Changing a minibinder against a Kallipyga thioesterase

The site on this PaaI family thioesterase from Kallipyga poses a problem of mixed chemistry. Its strands and loops set serines and threonines among arginines, an aspartate and a few leucines, so a helical binder must cover the surface without burying polar groups that lack partners.

Target: MIPKYRSADEPSREKNDNSMEYASPFRELLGIKVDKKDDDLAVLSCIIGQSQLNGGGIAHGGVVMALADTAMGTCFSNREDNRSYVTLDINYRFLGRALPGDKVVATARALREGGRILTSTCRLTVNGRLIGSASGSFYLLSD

Starting binder: GIEEAKALVIALRTRVLQLQGEIDIIEEYMRDDPGQTEYRDTKIATVASLKRQLAATKKALKAAEAELARLQ

Modelled complex:
């Protein structure tokens, strides 16, 4: 029962505690979780703790950029190969703030797949309020 | 040379996709997000900037495609 799209009963199975290329020390340091992965879609999240704040007491821009980069790199459909990729570029637009305790949700979609250059966008929200948008491209390394 | 011209076309096409995708996200939220007033001026300014960048990138892409066609 790949659940899905809110249309049917949605069982369990989506515990992605470290089953794919999602596990990394930096992702674990920031508490980034994979909430959903589907064809050309990934939803990741991060709860803003005290260690993620800037001097103004809101989420450091680097935290939301890291969440966006991770989500965009995760959304591509070739899960089984576990091949390495590198970020070529990321453009992030800061459109709102996240406060301590907020859950930032990053929803990334692939725009183009095929070949070695992969492109995606990402929206970032807190309780449905848009706080950022991003785009980026990624290079799939040879195995 | 022809390989540099191909690389430029690919880079510009990629940038067009990125810019359009970002504009679509922000405009959808500005249209459909009830009661969202925080950072509205920032969102408006960002979309305007992205649209200017998109227009410039599309112009550069057209020129790059013409040059590639000339070299082939």
């Amino acid at each position: 029962m790949i659940p899905k799209y809110r249309s049917a009963d949605e069982p369990s199975r989506e515990k992605n505690d470290n089953s794919m290329e999602y596990a990394s020390p930096f992702r674990e340091l920031l508490g980034i979780k994979v909430d959903k992965k589907d064809d050309d879609l990934a939803v990741l999240s991060c709860i803003i703790g005290q260690s993620q704040l800037n001097g103004g007491g809101i989420a450091h821009g680097g935290v939301v950029m890291a969440l966006a980069d991770t989500a965009m790199g995760t959304c591509f459909s070739n899960r089984e190969d576990n091949r390495s990729y590198v970020t070529l570029d990321i453009n992030y637009r800061f459109l709102g703030r996240a406060l301590p305790g907020d859950k930032v949700v990053a929803t990334a979609r692939a725009l183009r797949e095929g070949g070695r250059i992969l492109t995606s966008t990402c929206r970032l929200t807190v309780n449905g309020r848009l706080i950022g948008s991003a785009s980026g491209s990624f290079y799939l390394l040879s195995d | 040379g022809i390989e540099e011209a191909k690389a430029l076309v690919i880079a510009l096409r990629t940038r067009v996709l990125q810019l359009q995708g970002e504009i679509d996200i922000i405009e959808e939220y500005m249209r459909d997000d009830p009661g969202q007033t925080e950072y509205r001026d920032t969102k408006i300014a960002t979309v305007a900037s992205l649209k200017r960048q998109l227009a410039a990138t599309k112009k550069a892409l057209k020129a790059a495609e013409a040059e590639l066609a000339r070299l082939q």

Every structure and effect here comes from a model's prediction, not from measurement. Each mutant is built on and compared with the template, the best design so far. All changes are in the binder, which has 72 residues; higher residue numbers belong to the target.

Mutant 1. T46Y is expected to reduce affinity. Thr46, on the second helix, packs against the target's Arg93 and Leu95, and with tyrosine there the model cannot place the binder reliably. The ring may be too bulky for a spot that threonine already fills.

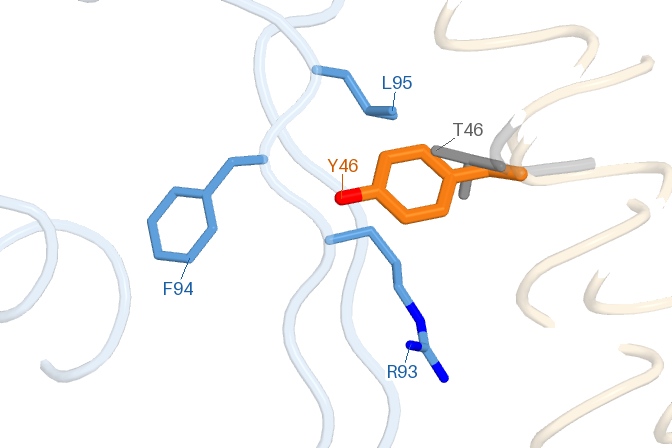
T46Y beside Arg93, Phe94 and Leu95, with the old side chain gray, the new one orange and target residues blue. Only one of the repeated predictions is pictured each time, with dashes for its possible hydrogen bonds; the description keeps to bonds found in a majority of the models.

Mutant 2. E22Q, Y39S and T46Q together score below the template. They remove Glu22's salt bridge to Arg93, take away the loop tyrosine lying on Leu95, Gly96 and Arg97, and lengthen residue 46. No dependable complex emerges, and any of the three could be responsible.

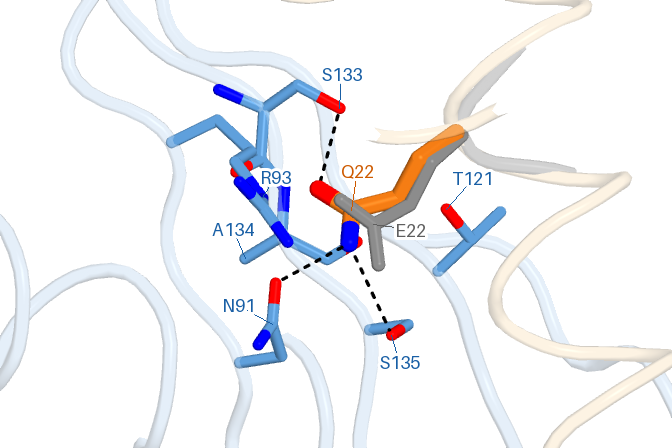
E22Q with Asn91, Arg93 and Ser135 of the target.

Mutant 3. Q36D is expected to be a much stronger binder and becomes the template. Gln36, in the loop between the helices, rests against Arg129, whereas Asp36 only grazes it; elsewhere, Ile25 gains contact with Ser133. A negative charge near an arginine may help, but no salt bridge appears, and the contacts do not explain so large a gain.

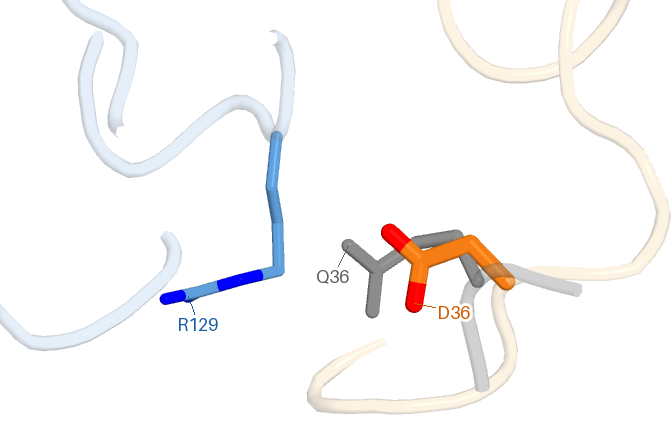
Q36D next to the target's Arg129.

Mutant 4. E22M is expected to weaken binding. Glu22, on the first helix, forms a salt bridge with Arg93 and a hydrogen bond with Ser135. Methionine gives up both, keeps the packing, reaches Asn91 and makes a backbone hydrogen bond with Ser133. Ile25 and Ile26 gain contacts, but Gln18 loses its hydrogen bond to Asp89. In this setting the added packing apparently does not repay the polar losses.

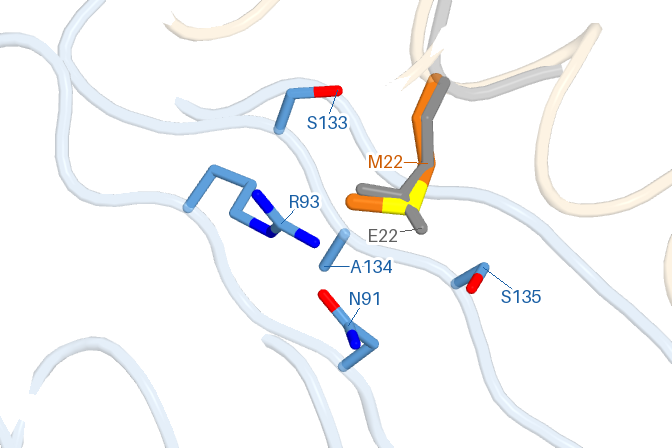
E22M among Asn91, Arg93, Ser133, Ala134 and Ser135.

Mutant 5. Combining R15E, L17M, Y39I and K43E scores far below the template. Arg15 sits near the like-charged Arg93, so reversing it looks reasonable, and Leu17 is peripheral. However, Tyr39 covers Leu95 and Gly96, and Lys43 donates a hydrogen bond to the Leu95 backbone, which glutamate cannot do. Disturbing that patch is a plausible cause, though the binder's placement is too uncertain to tell.

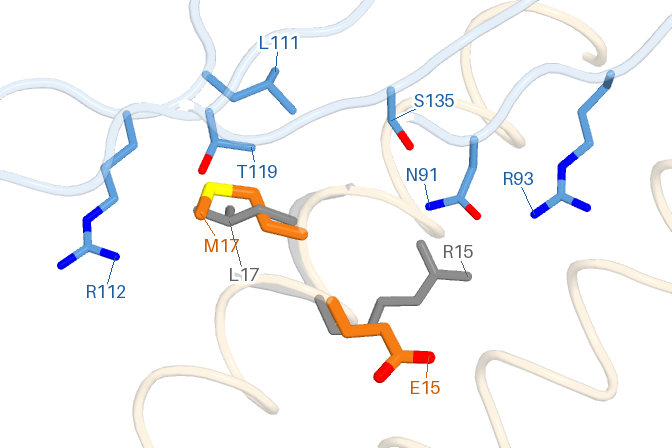
L17M and R15E near Arg93, Leu111 and Arg112.

Mutant 6. The set L17A, E22Q, I25Y and Y29F is expected to reduce affinity sharply. In the template, Ile25 lies against Cys122, Arg123 and Ser133, and Tyr29 against Arg129 and Leu130. The mutant has no reliable modelled arrangement. A ring at 25 could crowd the strands, and the salt bridge from 22 is again removed.

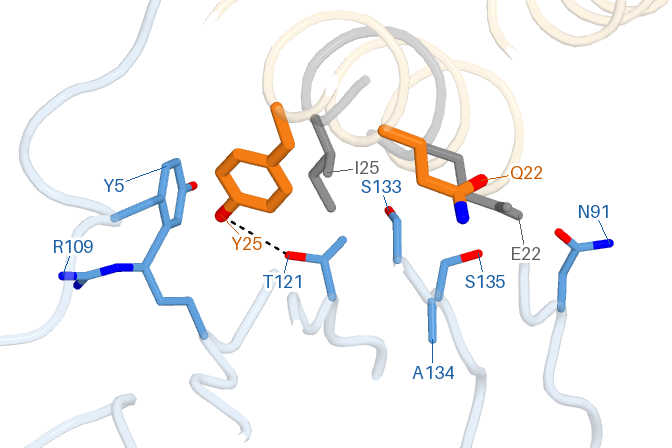
E22Q and I25Y near Asn91, Thr121, Ser133 and Ser135.

Mutant 7. With R15D, I25W and Y29V, the design is expected to be a much weaker binder. The model again fails to settle on a complex. Tryptophan may overfill the space at 25, while valine is probably too short to replace Tyr29 over Arg129 and Leu130. The charge reversal at 15 cannot be judged separately.

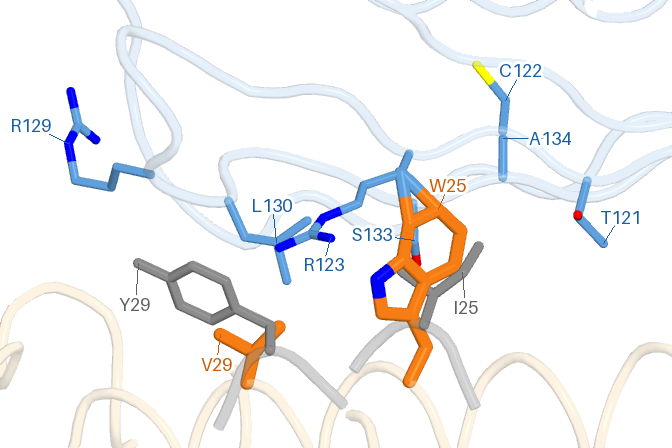
I25W and Y29V facing Cys122, Arg123, Arg129 and Leu130.

Mutant 8. T14N, Q18K, E22M and S49E are jointly expected to enhance affinity, and all four enter the template. Lys18 turns glutamine's hydrogen bond with Asp89 into a salt bridge, hydrogen bonds to Ser137, and packs along Thr119, Ser135 and Gly136. Asn14 keeps threonine's contact with Thr119, Glu49 just reaches Arg93, and Arg15 is no longer close to that arginine. Met22 makes the same contacts as in mutant 4, where it scores below its template, so its companions make the difference. Lys18 is the likeliest contributor, since it restores the link to Asp89, but it is not tested alone.

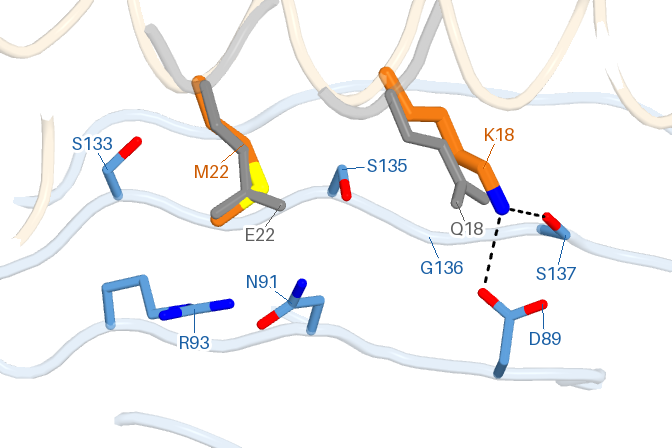
Q18K and E22M with Asp89, Asn91, Arg93, Ser135 and Ser137.

Mutant 9. N14Q, K18Y, K43F and L50H score far below the template. Both interface lysines become aromatic, which removes the charge paired with Asp89 and the amine bonded to the Leu95 backbone. Those losses seem more serious than the changes at the lightly engaged 14 and 50, but there is no trustworthy structure to check.

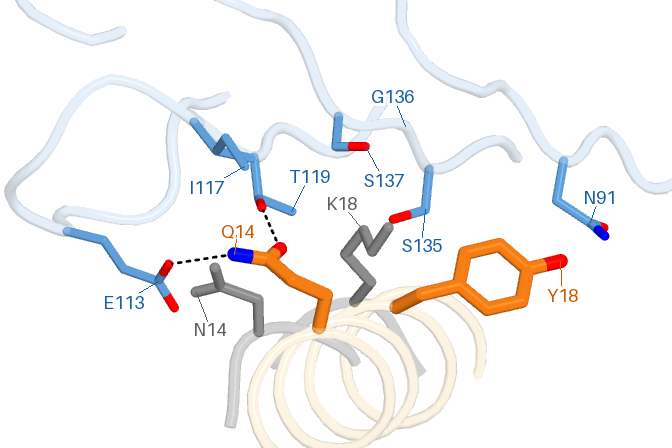
K18Y and N14Q near Ile117, Thr119, Ser135 and Ser137.

Mutant 10. M30L, D33N and Q53E give a design expected to be a stronger binder, and it takes over as the template. Residues 30 and 33 have no lasting target contact before or after. Gln53 only brushes Arg93, while Glu53 forms a salt bridge with it, as Glu49 now does too. Tyr39 adds packing and a hydrogen bond with Arg97, and Lys43 bonds to the Leu130 backbone. Charge pairing is the most direct explanation, although the other two changes could act through the binder's own shape.

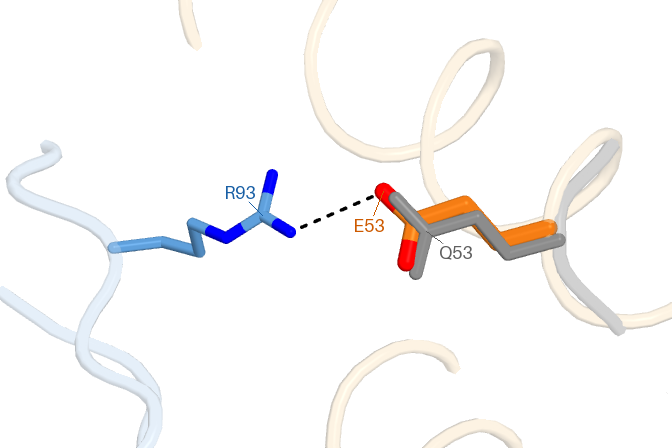
Q53E beside the target's Arg93.

Mutant 11. A large drop in affinity is expected from I25V, I26T and E49Q. Of Ile25's contacts with Cys122, Arg123, Leu130 and Ser133, valine retains only Arg123. Thr26 touches Leu130 instead of Leu95 and Ser133, and neutral Gln49 cannot keep the salt bridge to Arg93. Hydrogen bonds from Met22 and Tyr39 also disappear, suggesting that these modest substitutions loosen the interface broadly.

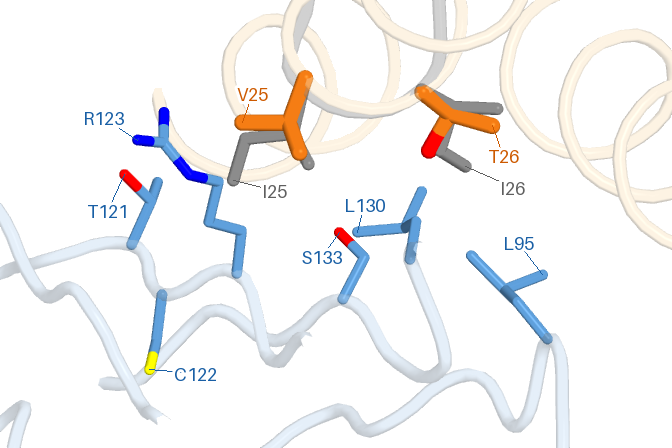
I25V and I26T with Leu95, Cys122, Arg123, Leu130 and Ser133.

Mutant 12. M22L scores below the template. Leucine keeps the contacts with Asn91, Ala134 and Ser135 and the backbone hydrogen bond with Ser133. It also packs against Ser133, but no longer against Arg93. Methionine's longer, unbranched chain probably spans this surface better.

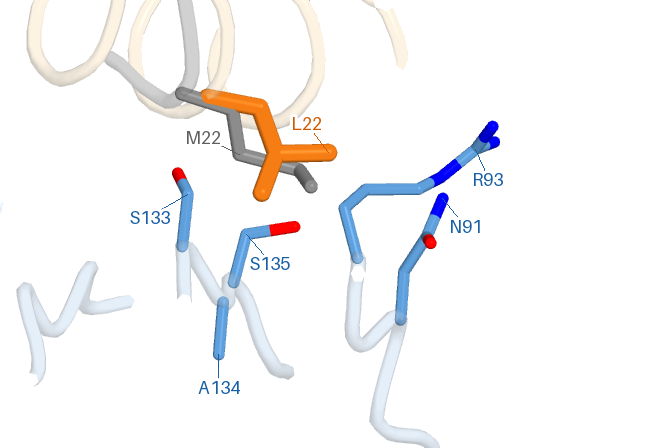
M22L among Asn91, Arg93, Ser133, Ala134 and Ser135.

Mutant 13. N14H, K18R, G21S and I25L are expected to make a much weaker binder. Several contacts are gained: His14 hydrogen bonds to Arg112, Arg18 keeps the Asp89 salt bridge and adds bonds to Ser135, and Ser21 meets Leu111. Yet Leu25 loses nearly all of isoleucine's packing, and the Met22 bond to Ser133 and Tyr39 bond to Arg97 vanish. The larger residues at 14, 18 and 21 may shift the helix, or leucine may be the wrong shape. Added polar contacts, even with others from Tyr29 and Glu38, do not compensate.

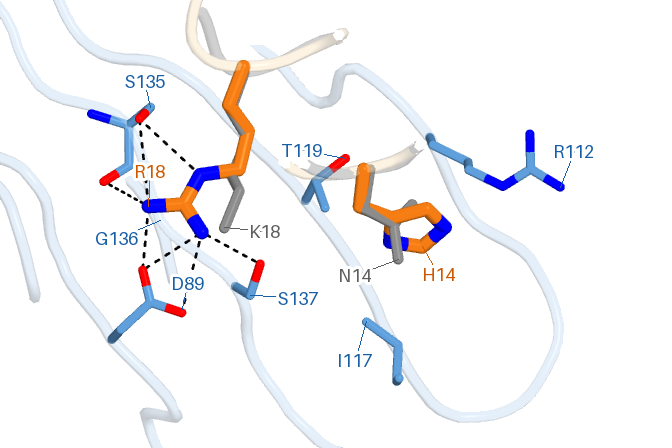
K18R and N14H with Asp89, Arg112, Thr119, Ser135 and Ser137.

Mutant 14. K6E scores about level with the template, which is retained. Residue 6, early in the first helix, has no sustained contact with the target as either lysine or glutamate, consistent with its charge mattering little.

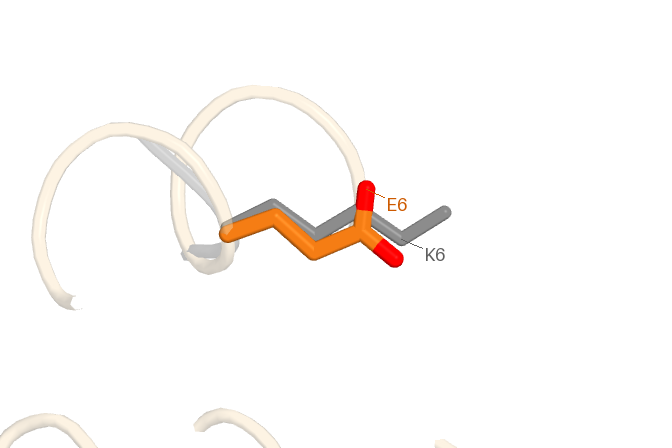
K6E, with no target residue near enough to be drawn.

Mutant 15. Together, K18M, M22Q and E49L are expected to reduce affinity. Met18 preserves lysine's packing but not its bonds to Asp89 and Ser137, and Leu49 lets go of Arg93. Gln22 hydrogen bonds to Asn91, Ser133, Ala134 and Ser135, while Ile26 loses Ser133. The new neutral bonds apparently fail to make up for the lost charge pairs and packing.

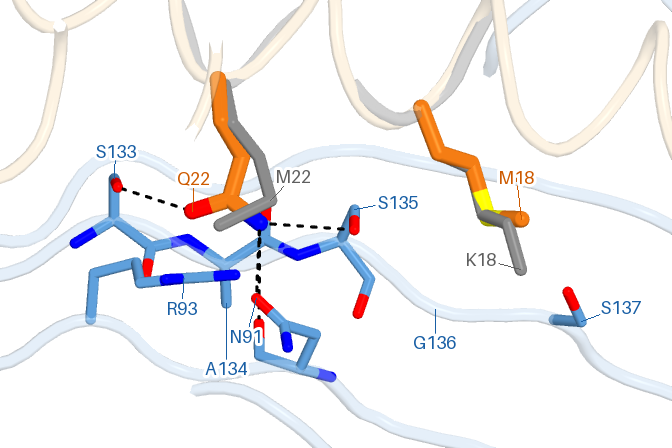
M22Q and K18M near Asn91, Ser133, Ser135 and Ser137.

Mutant 16. The combination K43I, T46N and E49I is expected to be a weaker binder. Ile43 still touches Leu95, but it cannot donate lysine's hydrogen bonds to the Leu95 and Leu130 backbones. Asn46 keeps threonine's packing and adds a hydrogen bond to Arg93, while Ile49 gives up the salt bridge there. Ile25 also slips away from Leu130 and Ser133. The lost bonds from 43 and 49 probably outweigh the gain at 46.

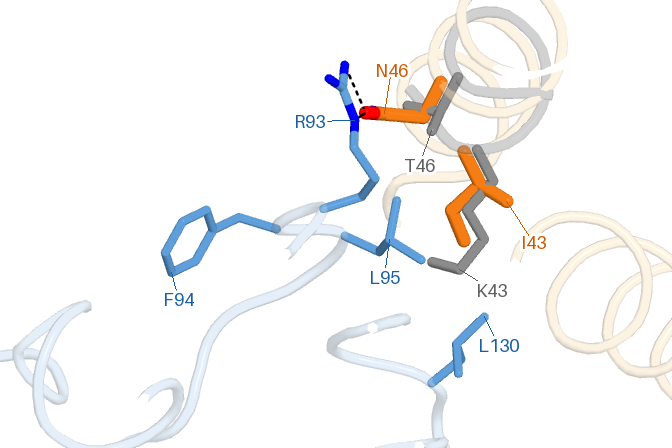
T46N and K43I beside Arg93, Leu95 and Leu130.

Mutant 17. K18L, Y29M and T46Q score far below the template. Leucine cannot pair with Asp89, methionine removes the ring over Arg129 and Leu130, and glutamine lengthens the side chain facing Arg93 and Leu95. No convincing complex is predicted, so the cost cannot be divided among them.

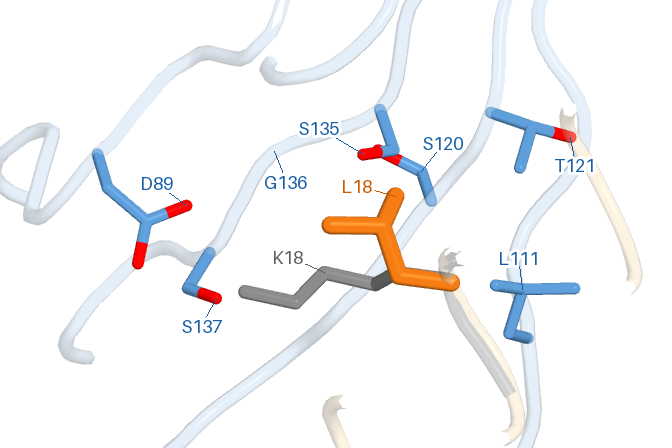
K18L, laid onto the template's pose, near Asp89, Ser135 and Ser137.

The best design overall is mutant 10, which carries T14N, Q18K, E22M, M30L, D33N, Q36D, S49E and Q53E. Its interface is modelled with confidence, and it is expected to be a much stronger binder than the starting design.

Final binder: GIEEAKALVIALRNRVLKLQGMIDIIEEYLRDNPGDTEYRDTKIATVAELKRELAATKKALKAAEAELARLQ

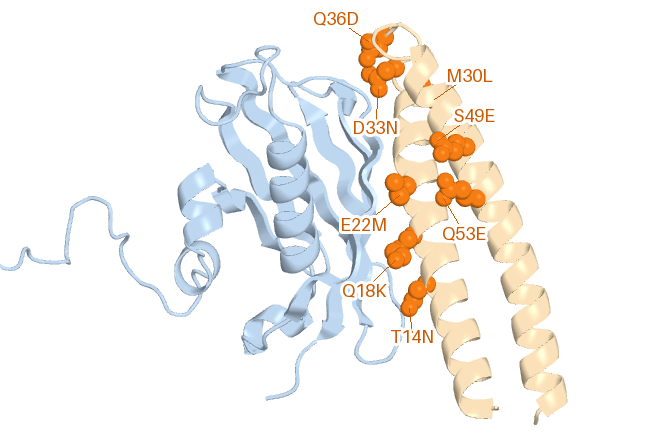
The final complex, with the target pale blue, the binder pale orange and side chains that differ from the start as orange spheres.

For this target, the predictions favor charge pairs arranged around closely fitted packing. On the binder's first helix, that means lysine at 18 for Asp89 and Ser137, isoleucines at 25 and 26 around Ser133, and tyrosine at 29 over Arg129 and Leu130. Methionine at 22 is preferred to leucine, but it displaces glutamate successfully only alongside other changes, Lys18 among them. In the loop, aspartate at 36 is favored for reasons that remain unclear, and Tyr39 covers Leu95 through Arg97. The second helix offers lysine at 43 to the Leu95 and Leu130 backbones, a compact threonine at 46, and glutamates at 49 and 53 to Arg93.

The predictions argue against a ring at 46, reshaping Ile25, stripping the charge from Lys18, Lys43 or Glu49, and trading packing for extra hydrogen bonds. Only the first of these rests on a single change; the rest are inferred from mutants that carry several.